The target was a bacterial endonuclease: MSEDKLTGILVENLKKGDLRKISKVRSRQASLYREVGNNSYRADIFISLSTEQPSDSMSFNNASTSFIAIEVKIKDWKQGLYQAWRYNSFAERSYLALYEPYAKNIDIEMFKKYNVGLIVFNETEVFVKNRPVRQTFKVVDEYSMDLRKKIWHSLSTS

The starting minibinder had this sequence: MKKSLEKYEKYLKKYFGKSMKFFSKEGKKMTEEEKKEFKELVKSFKEFLKENPKYRNTPFEKAL

All structures and effects on binding described here were predicted from computer models of the interface, not measured.

## Step 1

F23D+S24T+Y55I was predicted to be severely damaging relative to the starting design, and no reliable complex emerged. Binder F23 had rested against target K113, and binder Y55 against target Y143, while binder S24 only grazed target M110. Losing the aromatic rings may have weakened both patches.

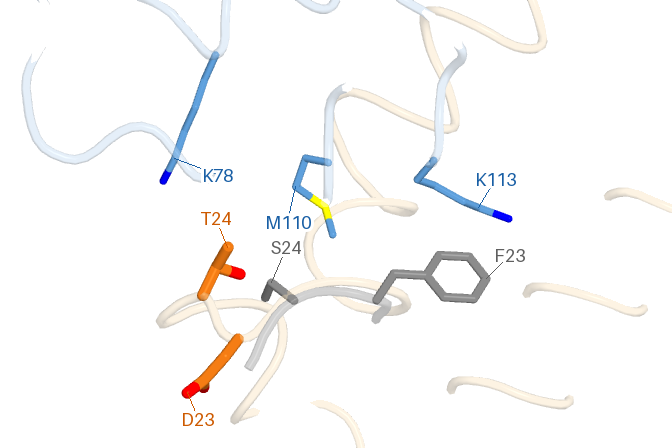
F23D+S24T is overlaid on the earlier pose near target K78, M110 and K113, with old side chains gray, new ones orange and target residues blue. In every panel, a dashed line is a polar contact in that particular model; the discussion ignores those that don't recur across predictions.

## Step 2

With F23I+S24D+T58S, predicted affinity was far lower, and the binder could not be placed with confidence. Binder S24 and T58 had made only marginal contact, so suspicion fell on F23I. Isoleucine is hydrophobic, but may not replace a flat ring lying against target K113.

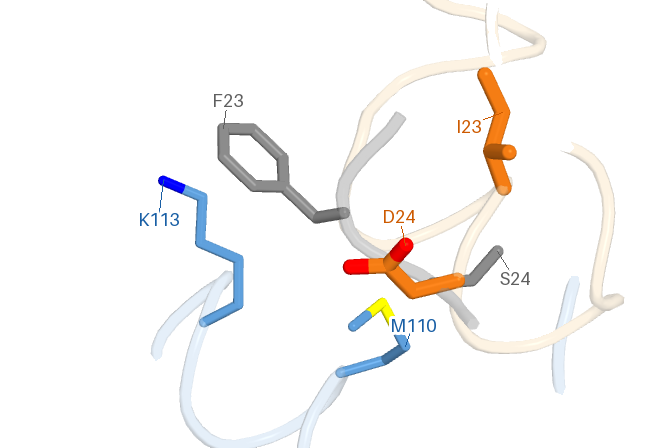
F23I+S24D is shown on the earlier pose beside target M110 and K113.

## Step 3

E9K+F16W+A63L was predicted to be very damaging and left the pose uncertain. Binder E9 had formed a salt bridge with target R86, which lysine would tend to repel. Binder F16 had nestled among target L81, Y82, W85 and Y114, where tryptophan may have been too large.

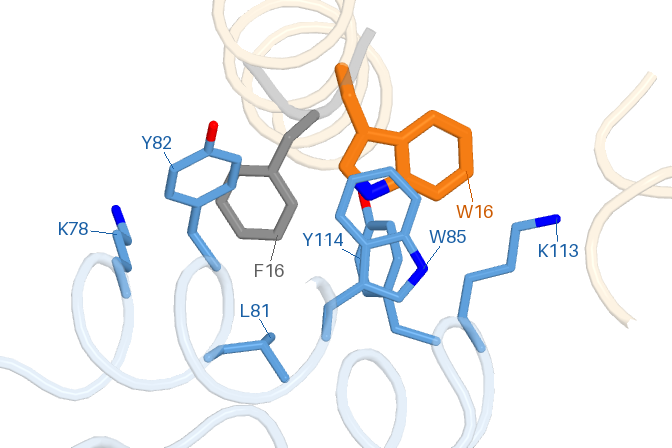
F16W is laid onto the earlier pose among target L81, Y82, W85 and Y114.

## Step 4

L12E+Y55F+F60A was predicted to be advantageous and became the best design so far. In the binder's first helix, E12 kept the leucine's contact with target W85 and added packing and a salt bridge with target R86. Glutamate plausibly suited this spot because its methylene groups can lie against a ring while its carboxylate pairs with arginine.

Binder F55 still met target Y143 without the hydroxyl. In the fourth helix, A60 sat against target W85, which the larger F60 had only brushed, and binder M20 gained contact with target L81. The smaller residue may have allowed a closer fit, but no mutation was tested alone.

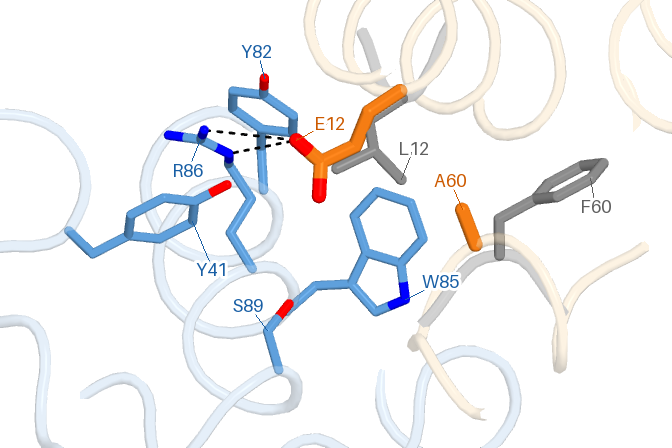
L12E+F60A is shown with target Y82, W85, R86 and S89.

## Step 5

Applied to the step 4 design, E12L+F23H+K25G gave much lower predicted affinity. Restoring leucine preserved contact with target W85 but removed the salt bridge to R86, and binder H23 lost the phenylalanine's hold on target M110 and K113. The pose shifted, separating binder K13 from target Y82 and costing binder M20 its contact with target L81 and its hydrogen bond to Y114.

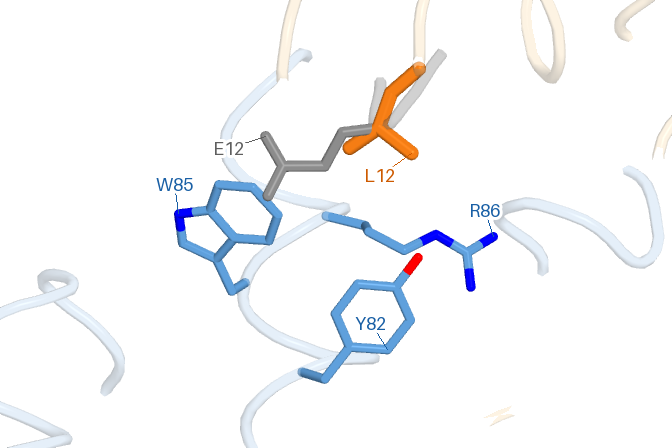
E12L appears near target Y82, W85 and R86, with the old binder laid onto the new pose.

## Step 6

Y15H+F16Y+R56F was predicted to be highly damaging, with no dependable pose. Binder Y15 and R56 had only skimmed the target, whereas F16 sat within a largely aromatic cluster. Pushing a tyrosine hydroxyl into that cluster could have been costly if it found no hydrogen-bond partner.

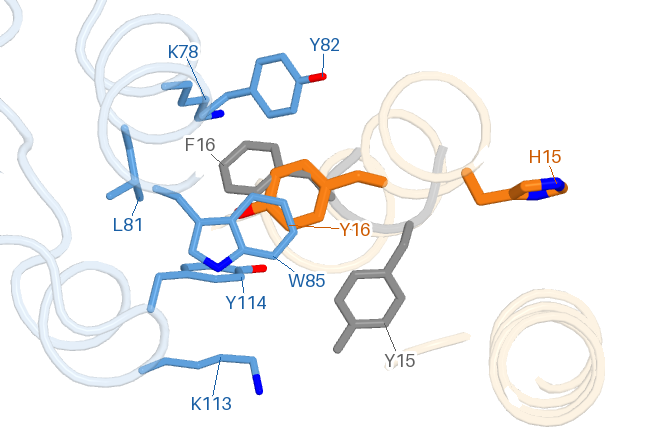
Y15H+F16Y is overlaid on the earlier pose by target L81, Y82, W85, K113 and Y114.

## Step 7

For E12F+F16P+F23Y, predicted affinity was far lower and the binding mode unresolved. Phenylalanine could not reproduce binder E12's salt bridge to target R86. Proline removed the ring of binder F16 and, lacking a backbone amide hydrogen, may also have distorted the first helix.

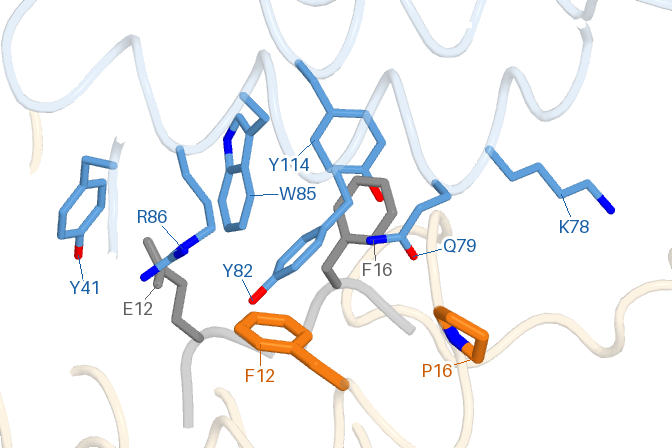
E12F+F16P is placed on the earlier pose near target Y82, W85, R86 and Y114.

## Step 8

M20F+F55Y+A63V was predicted to be strongly damaging. Binder M20 had reached target L81, M110 and Y114, but in the shifted pose neither F20 nor Y55 held a steady contact. Binder V63 met target K113, while binder E9 lost its salt bridge and K13 its packing. Since tyrosine at position 55 had engaged the target in the starting design, the rigid ring at position 20 seemed the likelier cause.

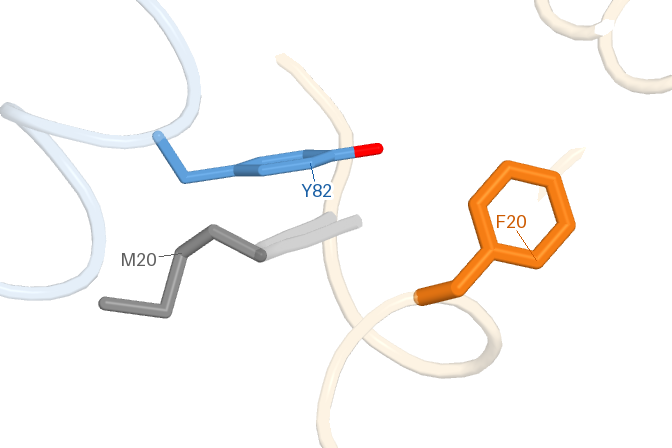
M20F is shown with target Y82, the old binder superimposed on the new pose.

## Step 9

L5M+S24F+A60D lowered predicted affinity sharply and yielded no trustworthy complex. Aspartate put a charge where binder A60 had lain against target W85, and phenylalanine added bulk where binder S24 had lightly touched target D107 and M110. Either could have disturbed the fit, as could replacing binder L5 beside target Y143.

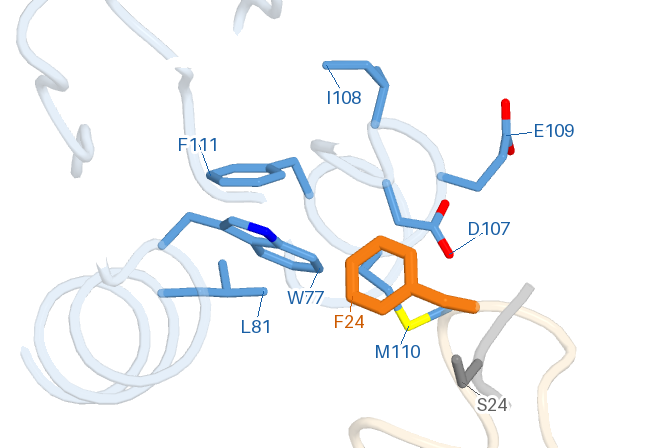
S24F is drawn on the earlier pose near target W77, L81, D107 and M110.

## Step 10

K54Y+E61D+A63N gave higher predicted affinity, and all three mutations were carried forward in the new best design so far. In the binder's loop, Y54 retained contact with target E142 and the backbone-to-backbone hydrogen bond with Y143. It added packing against target Y143 and D146 and a hydrogen bond to D146, a combination suited to a ring bearing a hydroxyl.

Binder A63 had only grazed target W85, whereas N63 hydrogen-bonded to the backbone of target K113 and leaned against Y114. Binder position 61 made no steady contact before or after, so the gain probably came from Y54, N63 or both.

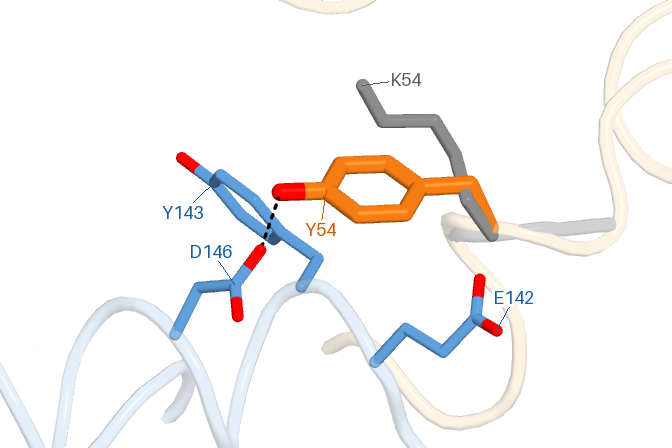
K54Y is shown with target E142, Y143 and D146.

## Step 11

Against the step 10 design, M20L+F23H+Y54D was predicted to be severely damaging, and its placement was uncertain. Aspartate removed binder Y54's ring and brought a negative charge toward target E142 and D146, probably causing repulsion. The other mutations altered binder side chains that had covered target M110.

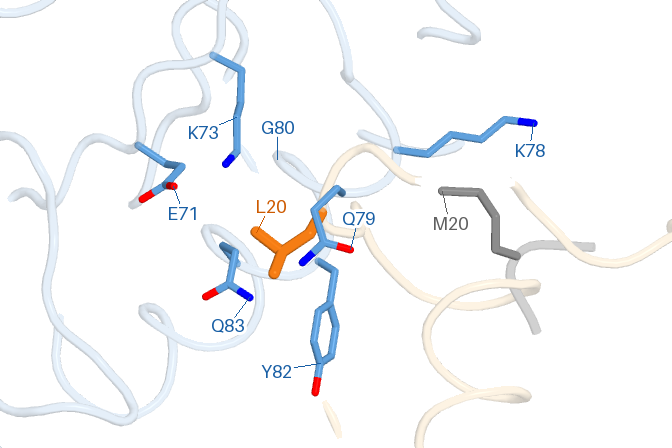
M20L is overlaid on the earlier pose, with target K78, Q79, Y82 and Q83 in view.

## Step 12

Predicted affinity for Y15F+M20L+F23H was far lower, with no reliable pose even though binder Y54 remained. Branched leucine may not have followed methionine's path among target L81, M110 and Y114, and histidine offered target M110 and K113 a smaller, more polar ring. An effect of Y15F, beside target W85, could not be excluded.

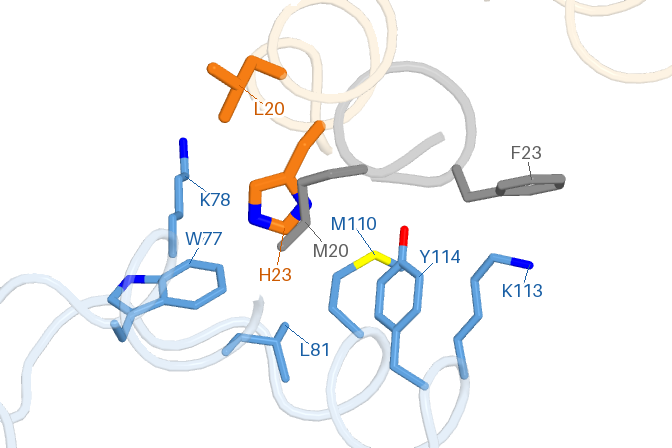
M20L+F23H is shown on the earlier pose among target L81, M110, K113 and Y114.

## Step 13

E26S+A60S+K62T was predicted to be damaging, though less drastically. The shorter side chains lost binder E26's salt bridge to target K78 and binder K62's hydrogen bond to target Q135, suggesting that these polar links contributed. Binder S60 still touched target W85. Elsewhere, binder F23 gained contact with target Y114, while binder M20 lost target L81.

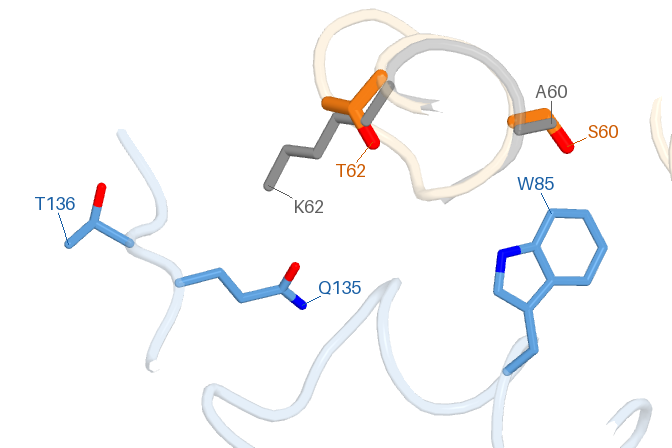
A60S+K62T appears with target W85, Q135 and T136.

## Step 14

E12L+M20L+N63H resulted in much lower predicted affinity and no well-defined complex. The mutations removed the charge that paired with target R86, reshaped the side chain facing target L81 and M110, and replaced the amide that had sat by the backbone of target K113. Their separate costs could not be distinguished.

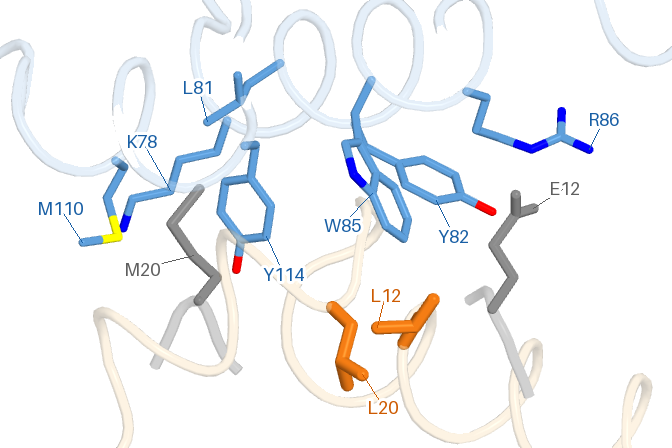
E12L+M20L is laid onto the earlier pose near target L81, W85, R86 and M110.

## Step 15

Y8E+E9W+K25R was predicted to be very damaging. The binder adopted a different pose, with its E8 against target N39, its W9 just brushing that residue and its R25 making a backbone hydrogen bond with target K78. Losing the salt bridge from binder E9 to target R86 may have helped dislodge the original arrangement.

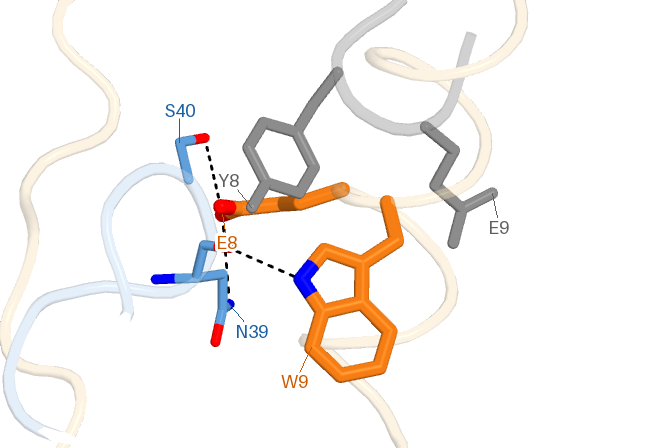
Y8E+E9W is shown near target N39 and S40, with the old binder laid onto the new pose.

## Step 16

With F16M+P59F+A60L, predicted affinity fell steeply. Binder M16 retained target Y82 and W85 but no longer reached L81 or Y114, suggesting that a slender chain could not fill the ring's space. Binder F59 lost the proline's contact with target S89, while binder L60 stayed against target W85.

Although binder Y8 gained packing with target Y143, the binder also lost E9's salt bridge, N57's contact with target D141 and N63's hydrogen bond to target K113.

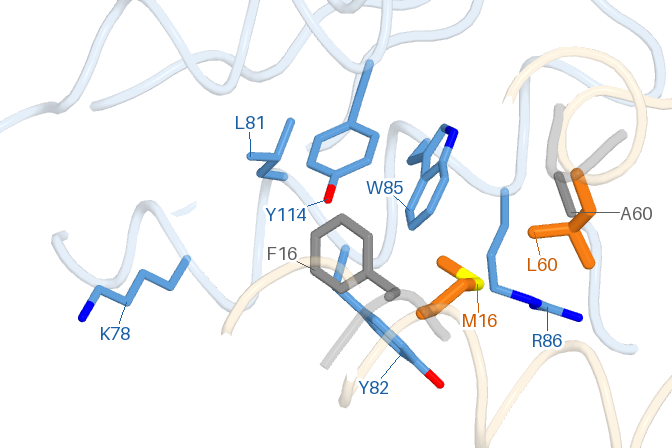
F16M+A60L is shown among target L81, Y82, W85, R86 and Y114.

## Step 17

F16M+F55N+K62E was predicted to be highly damaging, and no convincing pose was found. The binder gave up aromatic rings facing both the target's W85 cluster and its Y143, along with the lysine that had bonded to target Q135. Reduced hydrophobic packing was a plausible explanation.

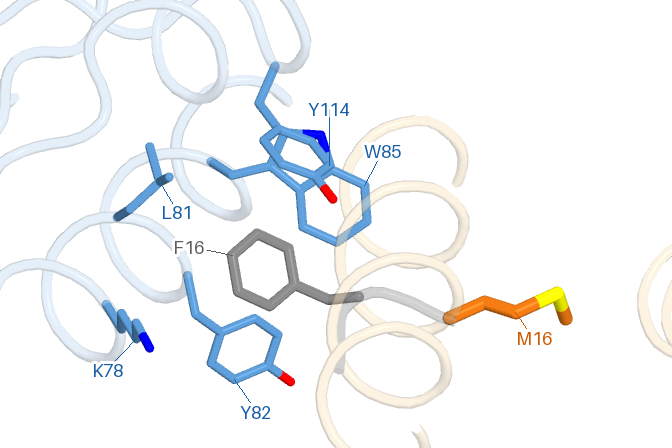
F16M is overlaid on the earlier pose beside target L81, Y82, W85 and Y114.

## Step 18

K18L+F22Y+F38Y was predicted to be tolerated, with affinity essentially unchanged, and was not carried forward. None of these binder positions steadily touched the target before or after. Binder R56 gained contact with target V140 and binder N63 a hydrogen bond to target W85, but these additions brought no evident benefit.

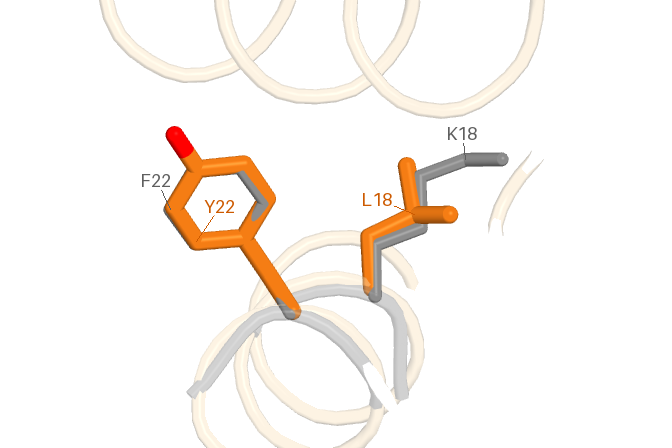
K18L+F22Y is shown with no target residue close enough to draw.

## The final design

The best design overall came from step 10. It carried L12E+K54Y+Y55F+F60A+E61D+A63N and had a confidently modelled interface, with predicted affinity far higher than at the start.

Its sequence was: MKKSLEKYEKYEKKYFGKSMKFFSKEGKKMTEEEKKEFKELVKSFKEFLKENPYFRNTPADKNL

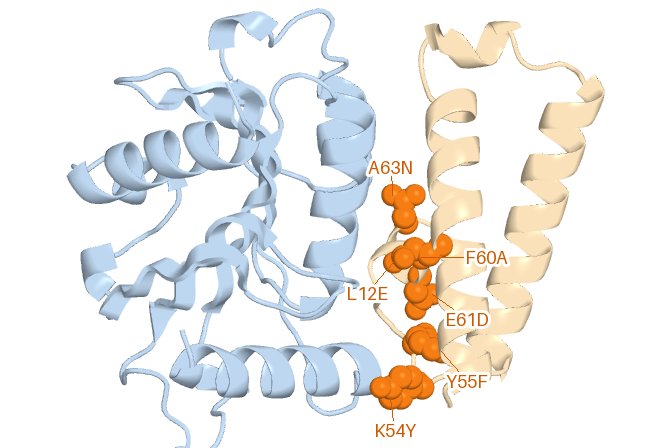
The final complex is shown with the target pale blue, the binder pale orange and side chains that differ from the start as orange spheres.

Because mutations always came in groups, the preferences of individual positions remained inferences. The predictions favored a hydrophobic face on the binder's first helix: phenylalanine at 16 among target L81, Y82, W85 and Y114, flexible methionine at 20 against target L81, M110 and Y114, and phenylalanine at 23 over target M110 and K113. Around this face, they favored binder glutamates at 9 and 12 for target R86, and at 26 for target K78.

In the binder's loop, the favored residues were aromatic, with tyrosine at 54 bonding to target D146 and phenylalanine at 55 against target Y143. The fourth helix fared best with compact P59 and A60 beside target W85, lysine at 62 reaching target Q135, and asparagine at 63 bonding to the target backbone.

The predictions argued against replacing binder F16, M20 or F23, even with similar residues, and against removing the salt-bridging glutamates, adding bulk or charge at 60, or placing an acid at 54 beside the target's own acidic side chains.